Engineer: We have a 90-residue minibinder against a YcfA family protein from Dyadobacter.

The target sequence is MTQIKKLLAWFHSKPKDLVWRELILILKFYGYEELPPGKTGGSRIKFADHEKRIISLHKPHPTPIVKSYVIDQIITTLKENGKIKND

The starting design is PSEDEEMEEFILDMVKDLVEEGYKPDLKKMAKKVLAVGGSEEKAAILQKYKEQNPESSEFAQLSNMMMGGAMNPPELARRVMKRVLKELQ

Structure prediction before any mutation:
């Protein structure tokens, strides 16, 4: 099993110890790239796919651990945007 | 802080960006309608309607989804967020 396939399987298990760097790799696999900061200087990090659809996230602090509600948000968005096929 | 409190602040931060992107009128209208109804299904219907009226905004969709079913207590989160939206956008 490829390294990215193992990471994706683990992501879908809703792990409690997923970290920000791993989430970036997952988003990149689904075709999202990080956008530059907005003019407001807000703390959110935005990612866009090739169709300019946005996923907006807070970078976790003080630890790099991504909380489960964030994973749920991302999975919901990936399904709505056709990146994840059910089944 | 609790997950609901973190989600509330996250949503309000997105609202600030959406205001700058020109969504202030729809945000105010949505907030007034959500606060005018008491039931969770009624609030969710309003959130879904405004999500569908703004299909070009992925962030509007993300915000609406969080308040419809992404939180542990979606109608309470929606109420708290919409109340602060109206206060800040007066």

How does it sit?

Analyst: Mainly on two helices. In binder helix 1, F10 lies against target R44, S56, L57 and H58, while D13 and D17 form salt bridges with target R44. From helix 4, E59 pairs with target R44 and K46, and Q62 hydrogen-bonds to the backbone of the target's strand at S56. All the structures and binding changes we discuss are computed predictions, not observations.

Engineer: What does M14F+D17G+E20L do? In helix 1, M14 touches target R44, D17 pairs with R44 and K46, and both D17 and E20 contact target T40.

Analyst: Predicted binding is weaker, so the start remains the running best. The mutant has no reliable placement on the target. Glycine removes a negative charge and favors helices poorly, either of which could contribute.

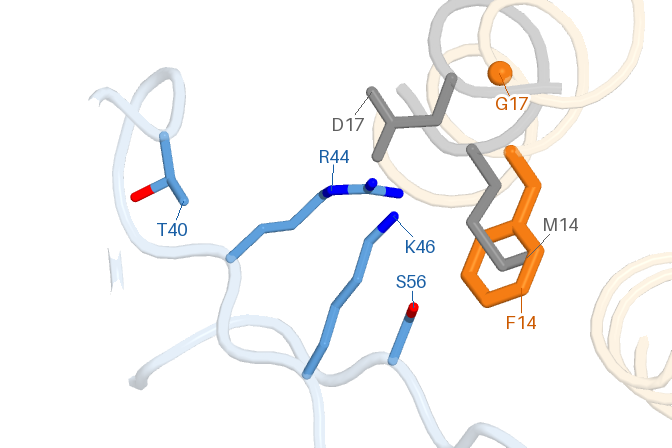
D17G and M14F near target T40, R44, K46 and S56, with old side chains gray, new ones orange and target residues blue. The close-ups each come from a single predicted structure, whose polar contacts are dashed; the text follows the consensus of the predictions, so the two can differ.

Engineer: And E59D+Q62D+N65D, in helix 4? E59 pairs with target R44 and K46, Q62 bonds to target S56, and N65 to target E80.

Analyst: Predicted affinity is far lower, and the binding geometry is uncertain. Aspartate may be too short at 59 and 62. At 65 it also puts a negative charge where asparagine could donate a hydrogen bond to an acid.

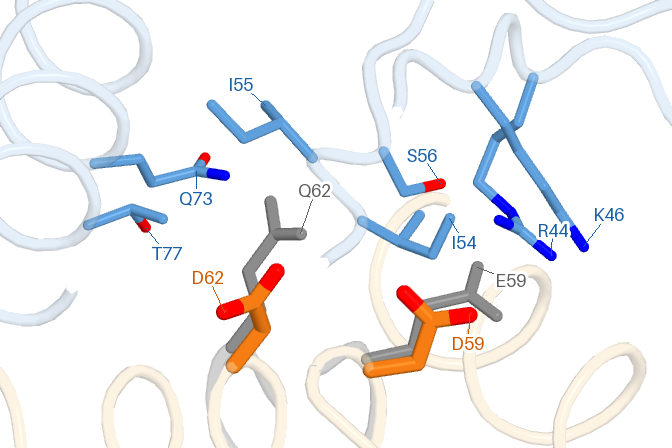
E59D and Q62D, overlaid on the earlier pose, near target R44, K46 and S56.

Engineer: How about F10P+E20F+M66S? F10 rests on target R44 and S56 through H58, E20 on target T40, and M66 on target Q73.

Analyst: It is far inferior by the score, with no dependable pose. Proline removes the ring's broad contact and interrupts helical hydrogen bonding, making it a plausible cause among the three.

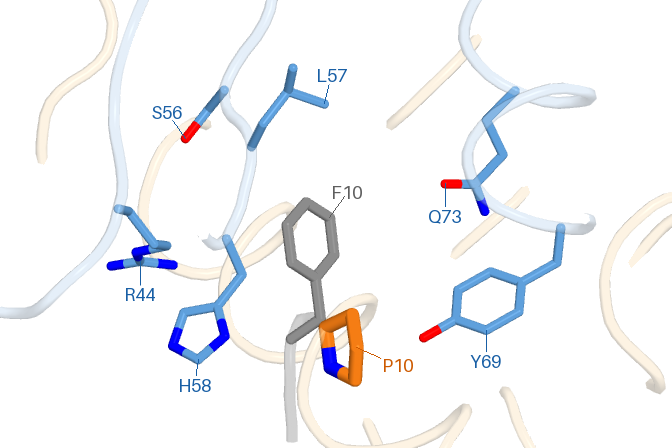
F10P near target R44, S56, L57 and H58.

Engineer: What about E6L+K51M+M66G? E6 forms a salt bridge with target K67, K51 in helix 3 forms one with target E80, and M66 touches target Q73.

Analyst: Predicted binding is greatly reduced, and the complex is poorly defined. Neutral side chains cannot make those salt bridges, and glycine has no side chain to offer Q73, so several losses probably add up.

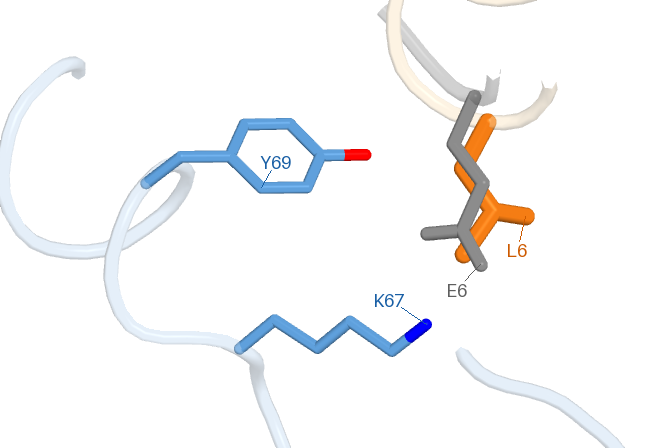
E6L, overlaid on the earlier pose, near target K67 and Y69.

Engineer: And E6V+M14R+M66Y, whose old residues contact target K67, R44 and Q73, respectively?

Analyst: Much weaker predicted binding, with no trustworthy arrangement. Valine gives up a salt bridge, arginine brings positive charge toward target R44, and tyrosine may not fit where flexible methionine does.

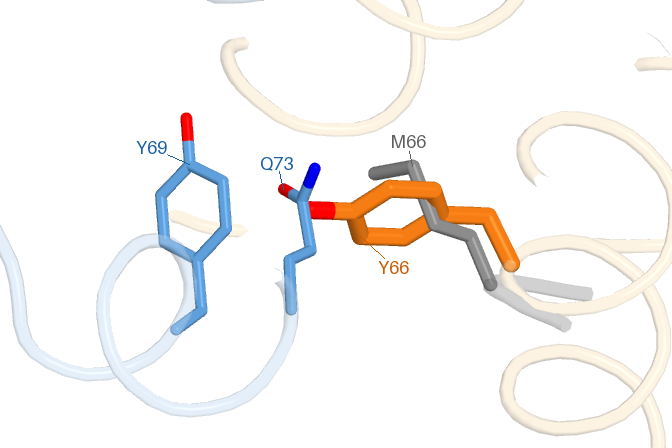
M66Y, overlaid on the earlier pose, near target Y69 and Q73.

Engineer: What happens with V19A+A44V+S57N? These binder residues sit in helix 1, helix 3 and a loop, and none consistently touches the target.

Analyst: Predicted affinity is much higher, and this becomes the running best. The new residues also stay off the target. Elsewhere, binder E3 gains contact with target K67 and a hydrogen bond to the Y69 backbone, and binder D13 bonds to target H58. Binder D17 loses its salt bridge with target K46, and S58 and E59 lose some packing. The replacements may adjust how the helices sit, but none can be credited individually.

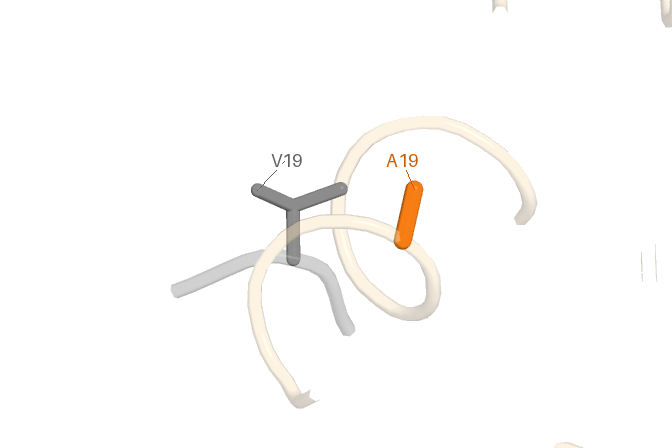
V19A, with no target residue close enough to draw.

Engineer: On that background, what about E6R+F10N+K51R? E6 and K51 pair with target K67 and E80, and F10 covers the target patch around L57.

Analyst: Predicted binding is far weaker, and no pose is convincing. Position 51 keeps its charge, but arginine at 6 probably repels K67, and small, polar asparagine seems a poor substitute for the ring.

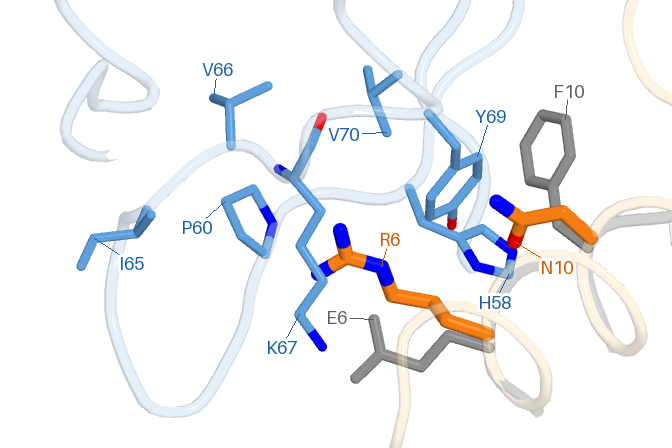
F10N and E6R, overlaid on the earlier pose, near target H58, K67 and Y69.

Engineer: And P25E+G70S, in helices 2 and 4? Neither old residue has a lasting target contact.

Analyst: Predicted binding is improved, so both join the running best. Neither new residue engages the target, though binder E6 now also leans on target Y69. Replacing proline and glycine may steady the helices, which would be an indirect benefit.

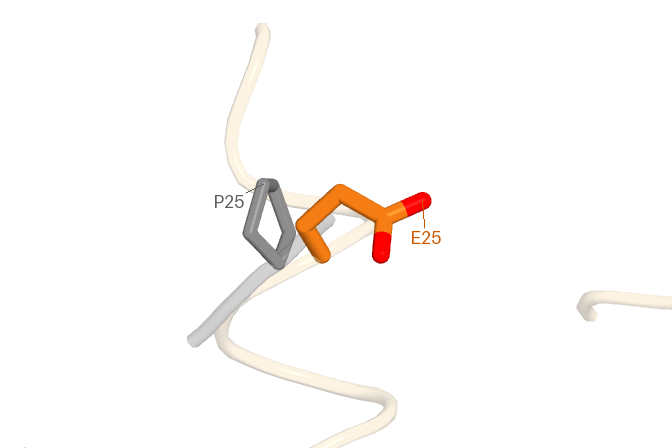
P25E, with no target residue close enough to draw.

Engineer: What of K33E+P55A+P74R? K33 is in helix 2 and the prolines are in loops, all off the interface.

Analyst: Predicted affinity is about the same, and the running best stays. The new residues remain off the target. Binder E3 loses some contacts and E6 shifts its packing from target Y69 to K67, apparently at little net cost.

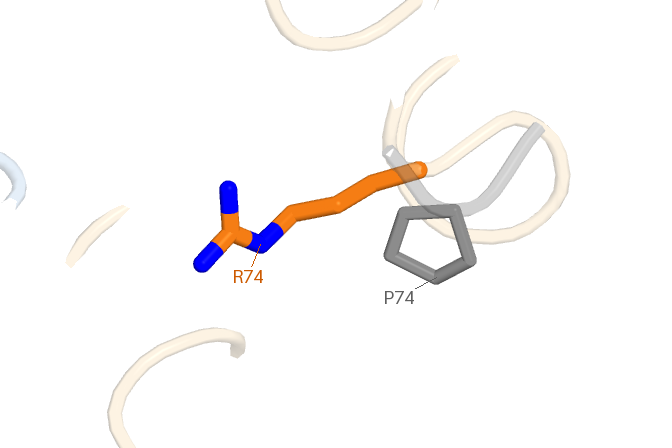
P74R, with no target residue close enough to draw.

Engineer: And K49E+P55A+S64T, in helix 3, a loop and helix 4? None has a regular target partner.

Analyst: It ties roughly with the running best by the score and is not kept. The contacts are unchanged, which probably explains why even a charge reversal is tolerated.

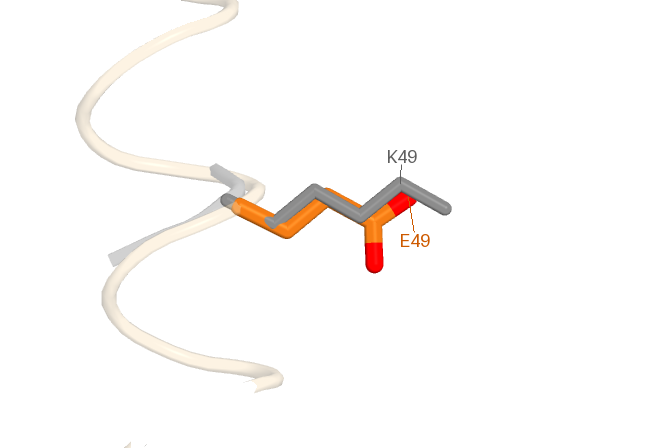
K49E, with no target residue close enough to draw.

Engineer: How does E6D+Q62F+M66E fare? E6 contacts target K67 and Y69, Q62 bonds to the target's S56 backbone and touches Q73, and M66 lies against target Y69 and Q73.

Analyst: Predicted affinity is much lower, and the binder shifts. F62 meets target I55, L57, Q73, I74 and T77, but cannot make glutamine's hydrogen bond. D6 turns to target S43 and H58, E66 bonds to target Y69, and binder E3 loses its contacts. The new hydrophobic packing apparently does not repay the lost anchors.

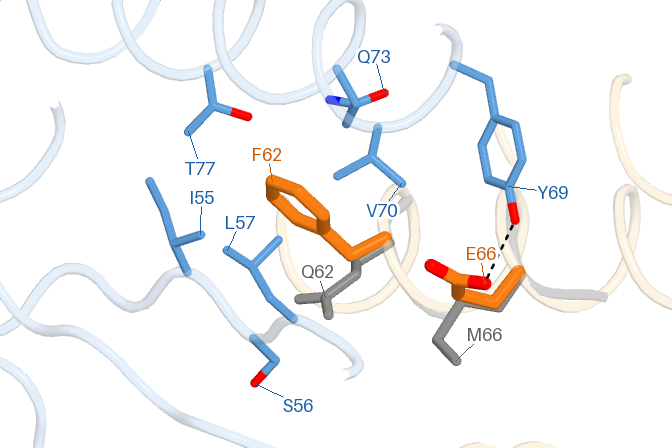
Q62F and M66E near target I55, L57, Y69 and Q73, with the old binder overlaid on the new pose.

Engineer: What about D13E+D17Q+E59D? All three old residues form salt bridges with target R44; D13 also bonds to target H58, and E59 to K46 and S56.

Analyst: Predicted binding drops sharply, and the placement is unresolved. The replacements look mild, but one acid lengthens, one is neutralized and one shortens. The cluster around R44 probably depends on reach as well as charge.

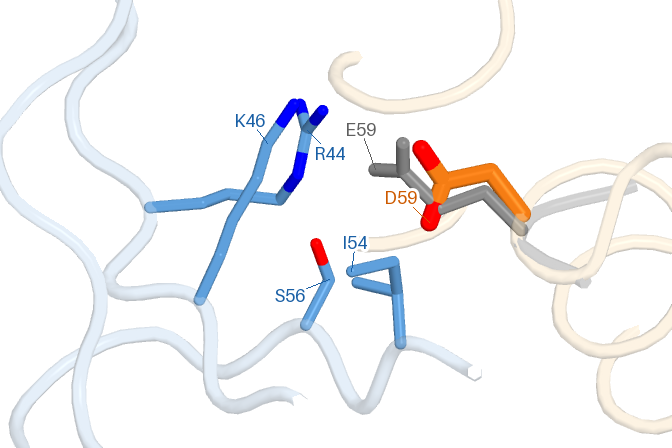
E59D, overlaid on the earlier pose, near target R44, K46, I54 and S56.

Engineer: And E3L+F10Y+S58D? E3 contacts target K67 and Y69, F10 covers target R44 and S56 through H58, and S58 meets target R53 and I54.

Analyst: This mutant is far inferior by the score. L3 keeps the packing but loses the hydrogen bond to Y69, while D58 keeps the backbone bond to I54. Y10 bonds to the target's H58 backbone and lies against H58, Y69 and V70, leaving R44, S56 and L57. Its hydroxyl may draw the ring out of place.

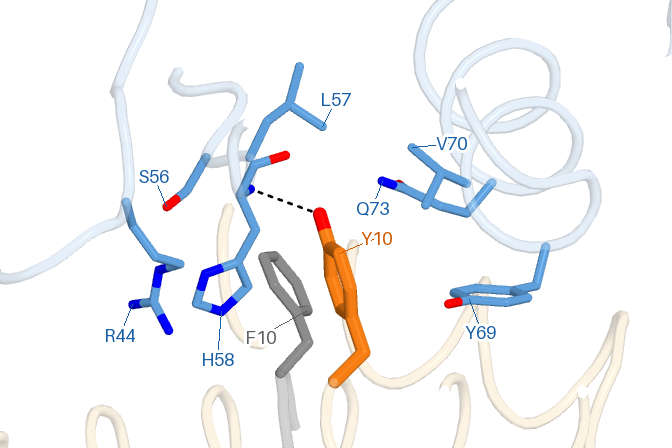
F10Y near target R44, L57, H58, Y69 and V70.

Engineer: What about E6D+F10Y+K33E? E6 contacts target K67 and Y69, F10 occupies that same patch, and K33 is off the interface.

Analyst: Predicted binding is much weaker. D6 keeps both partners and E33 stays clear, but Y10 relocates as before, and binder D13 loses its salt bridge with target R44. Since K33E also appears in a neutral mutant, tyrosine is the leading suspect, though it is not isolated.

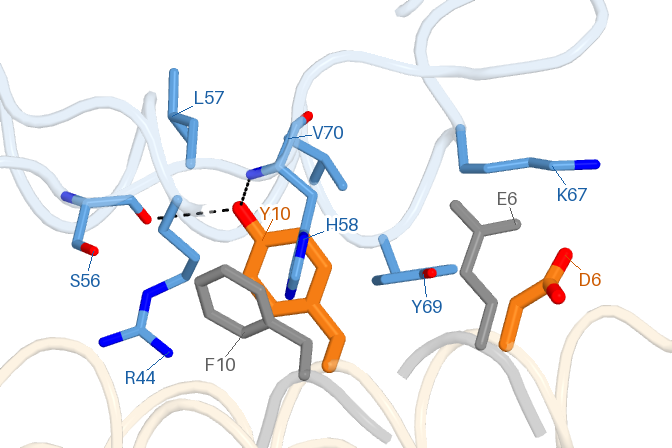
F10Y and E6D near target R44, H58, K67 and Y69.

Engineer: And K49E+P74R, at two binder positions that make no sustained target contact?

Analyst: Predicted binding is essentially unchanged, so the running best stands. Neither replacement finds a target partner, suggesting that charge at these sites matters little.

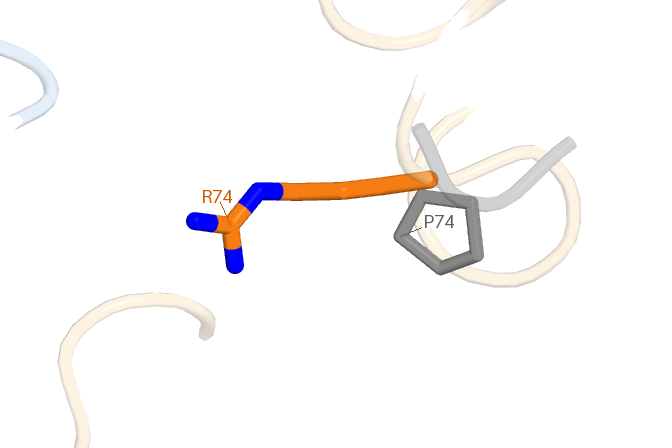
P74R, with no target residue close enough to draw.

Engineer: How about D17Y+Y50Q+E59D? D17 and E59 both pair with target R44, while Y50, in helix 3, lies off the interface.

Analyst: Far lower predicted affinity, without a credible pose. R44 loses one acidic partner and another is shortened, which could explain it. Removing Y50 might also disturb the binder's fold.

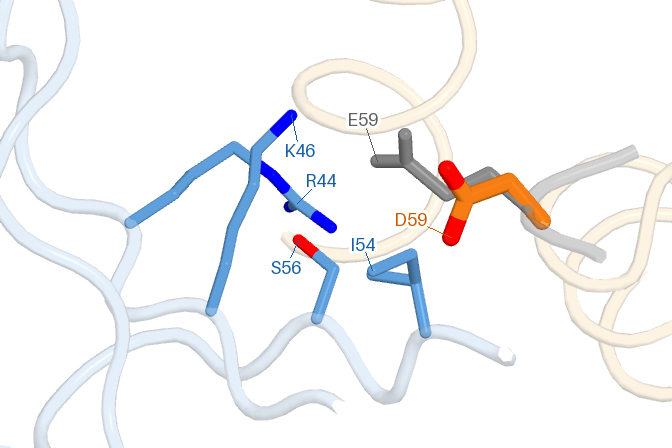
E59D near target R44, K46, I54 and S56.

Engineer: And F10L+D13T+D17S? All three old residues contact target R44, and F10 and D13 also reach target H58.

Analyst: Predicted binding is heavily reduced, and the docking is doubtful. Threonine and serine can hydrogen-bond but cannot balance arginine's charge. Leucine, though hydrophobic, may not reproduce the flat ring's fit.

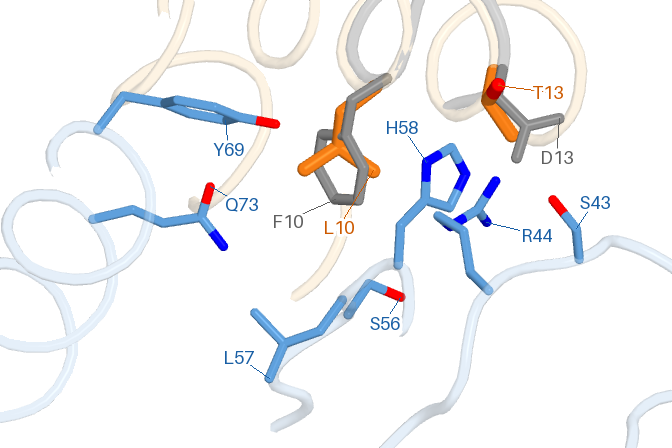
F10L and D13T, overlaid on the earlier pose, near target R44, S56, L57 and H58.

Engineer: What does M7V+Q62D do? M7 rests against target Y69, and Q62 bonds to the target's S56 backbone and touches Q73.

Analyst: Predicted affinity is far lower, with no secure pose. Both side chains shorten, so valine may miss Y69, and aspartate lacks glutamine's reach and hydrogen-bond donor. Their shares cannot be separated.

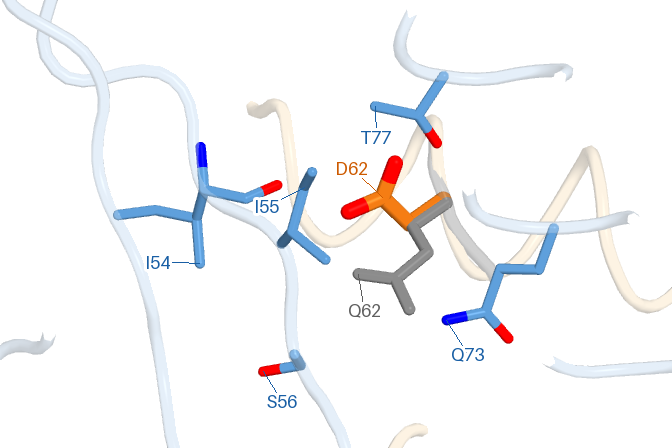
Q62D, overlaid on the earlier pose, near target I55, S56 and Q73.

Engineer: Which design comes out best overall?

Analyst: The one carrying V19A+P25E+A44V+S57N+G70S. Its modelled interface is well defined and its predicted binding is much stronger than the start's, although none of these replacements steadily touches the target.

Its sequence is PSEDEEMEEFILDMVKDLAEEGYKEDLKKMAKKVLAVGGSEEKVAILQKYKEQNPENSEFAQLSNMMMGSAMNPPELARRVMKRVLKELQ

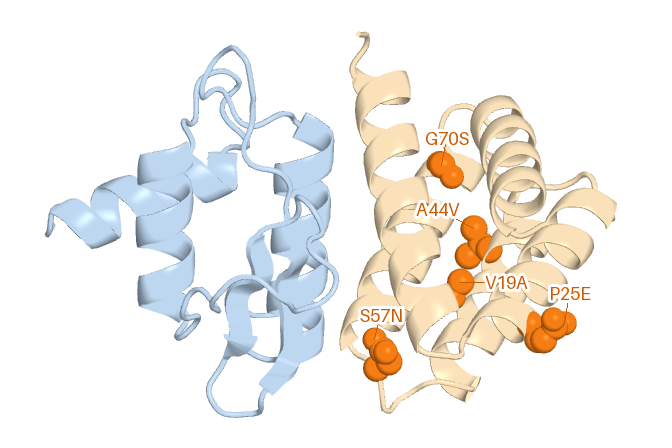
The final complex, with the target pale blue, the binder pale orange and side chains that differ from the start as orange spheres.

Engineer: So what does this target want from a binder?

Analyst: The predictions favor acids matched in reach to its basic residues: binder D13, D17 and E59 around target R44, with E59 also reaching K46, and an acid at binder position 6 for target K67. They favor phenylalanine at 10, lying over target S56, L57 and H58.

Along the target's strand, the best design offers hydrogen bonds from S58 and Q62, while its K51 and N65 meet target E80. Its E3, M7 and M66 surround target Y69, with the methionines supplying flexible nonpolar contact, and M14 rests against target R44.

Because the replacements come in groups, these individual preferences are inferences. Still, the predictions argue against neutralizing the acids, shortening E59 or Q62, placing positive charge near target R44 or K67, or exchanging F10, even for tyrosine. They favor keeping the contact residues and varying the positions that support them, especially prolines and glycines within helices.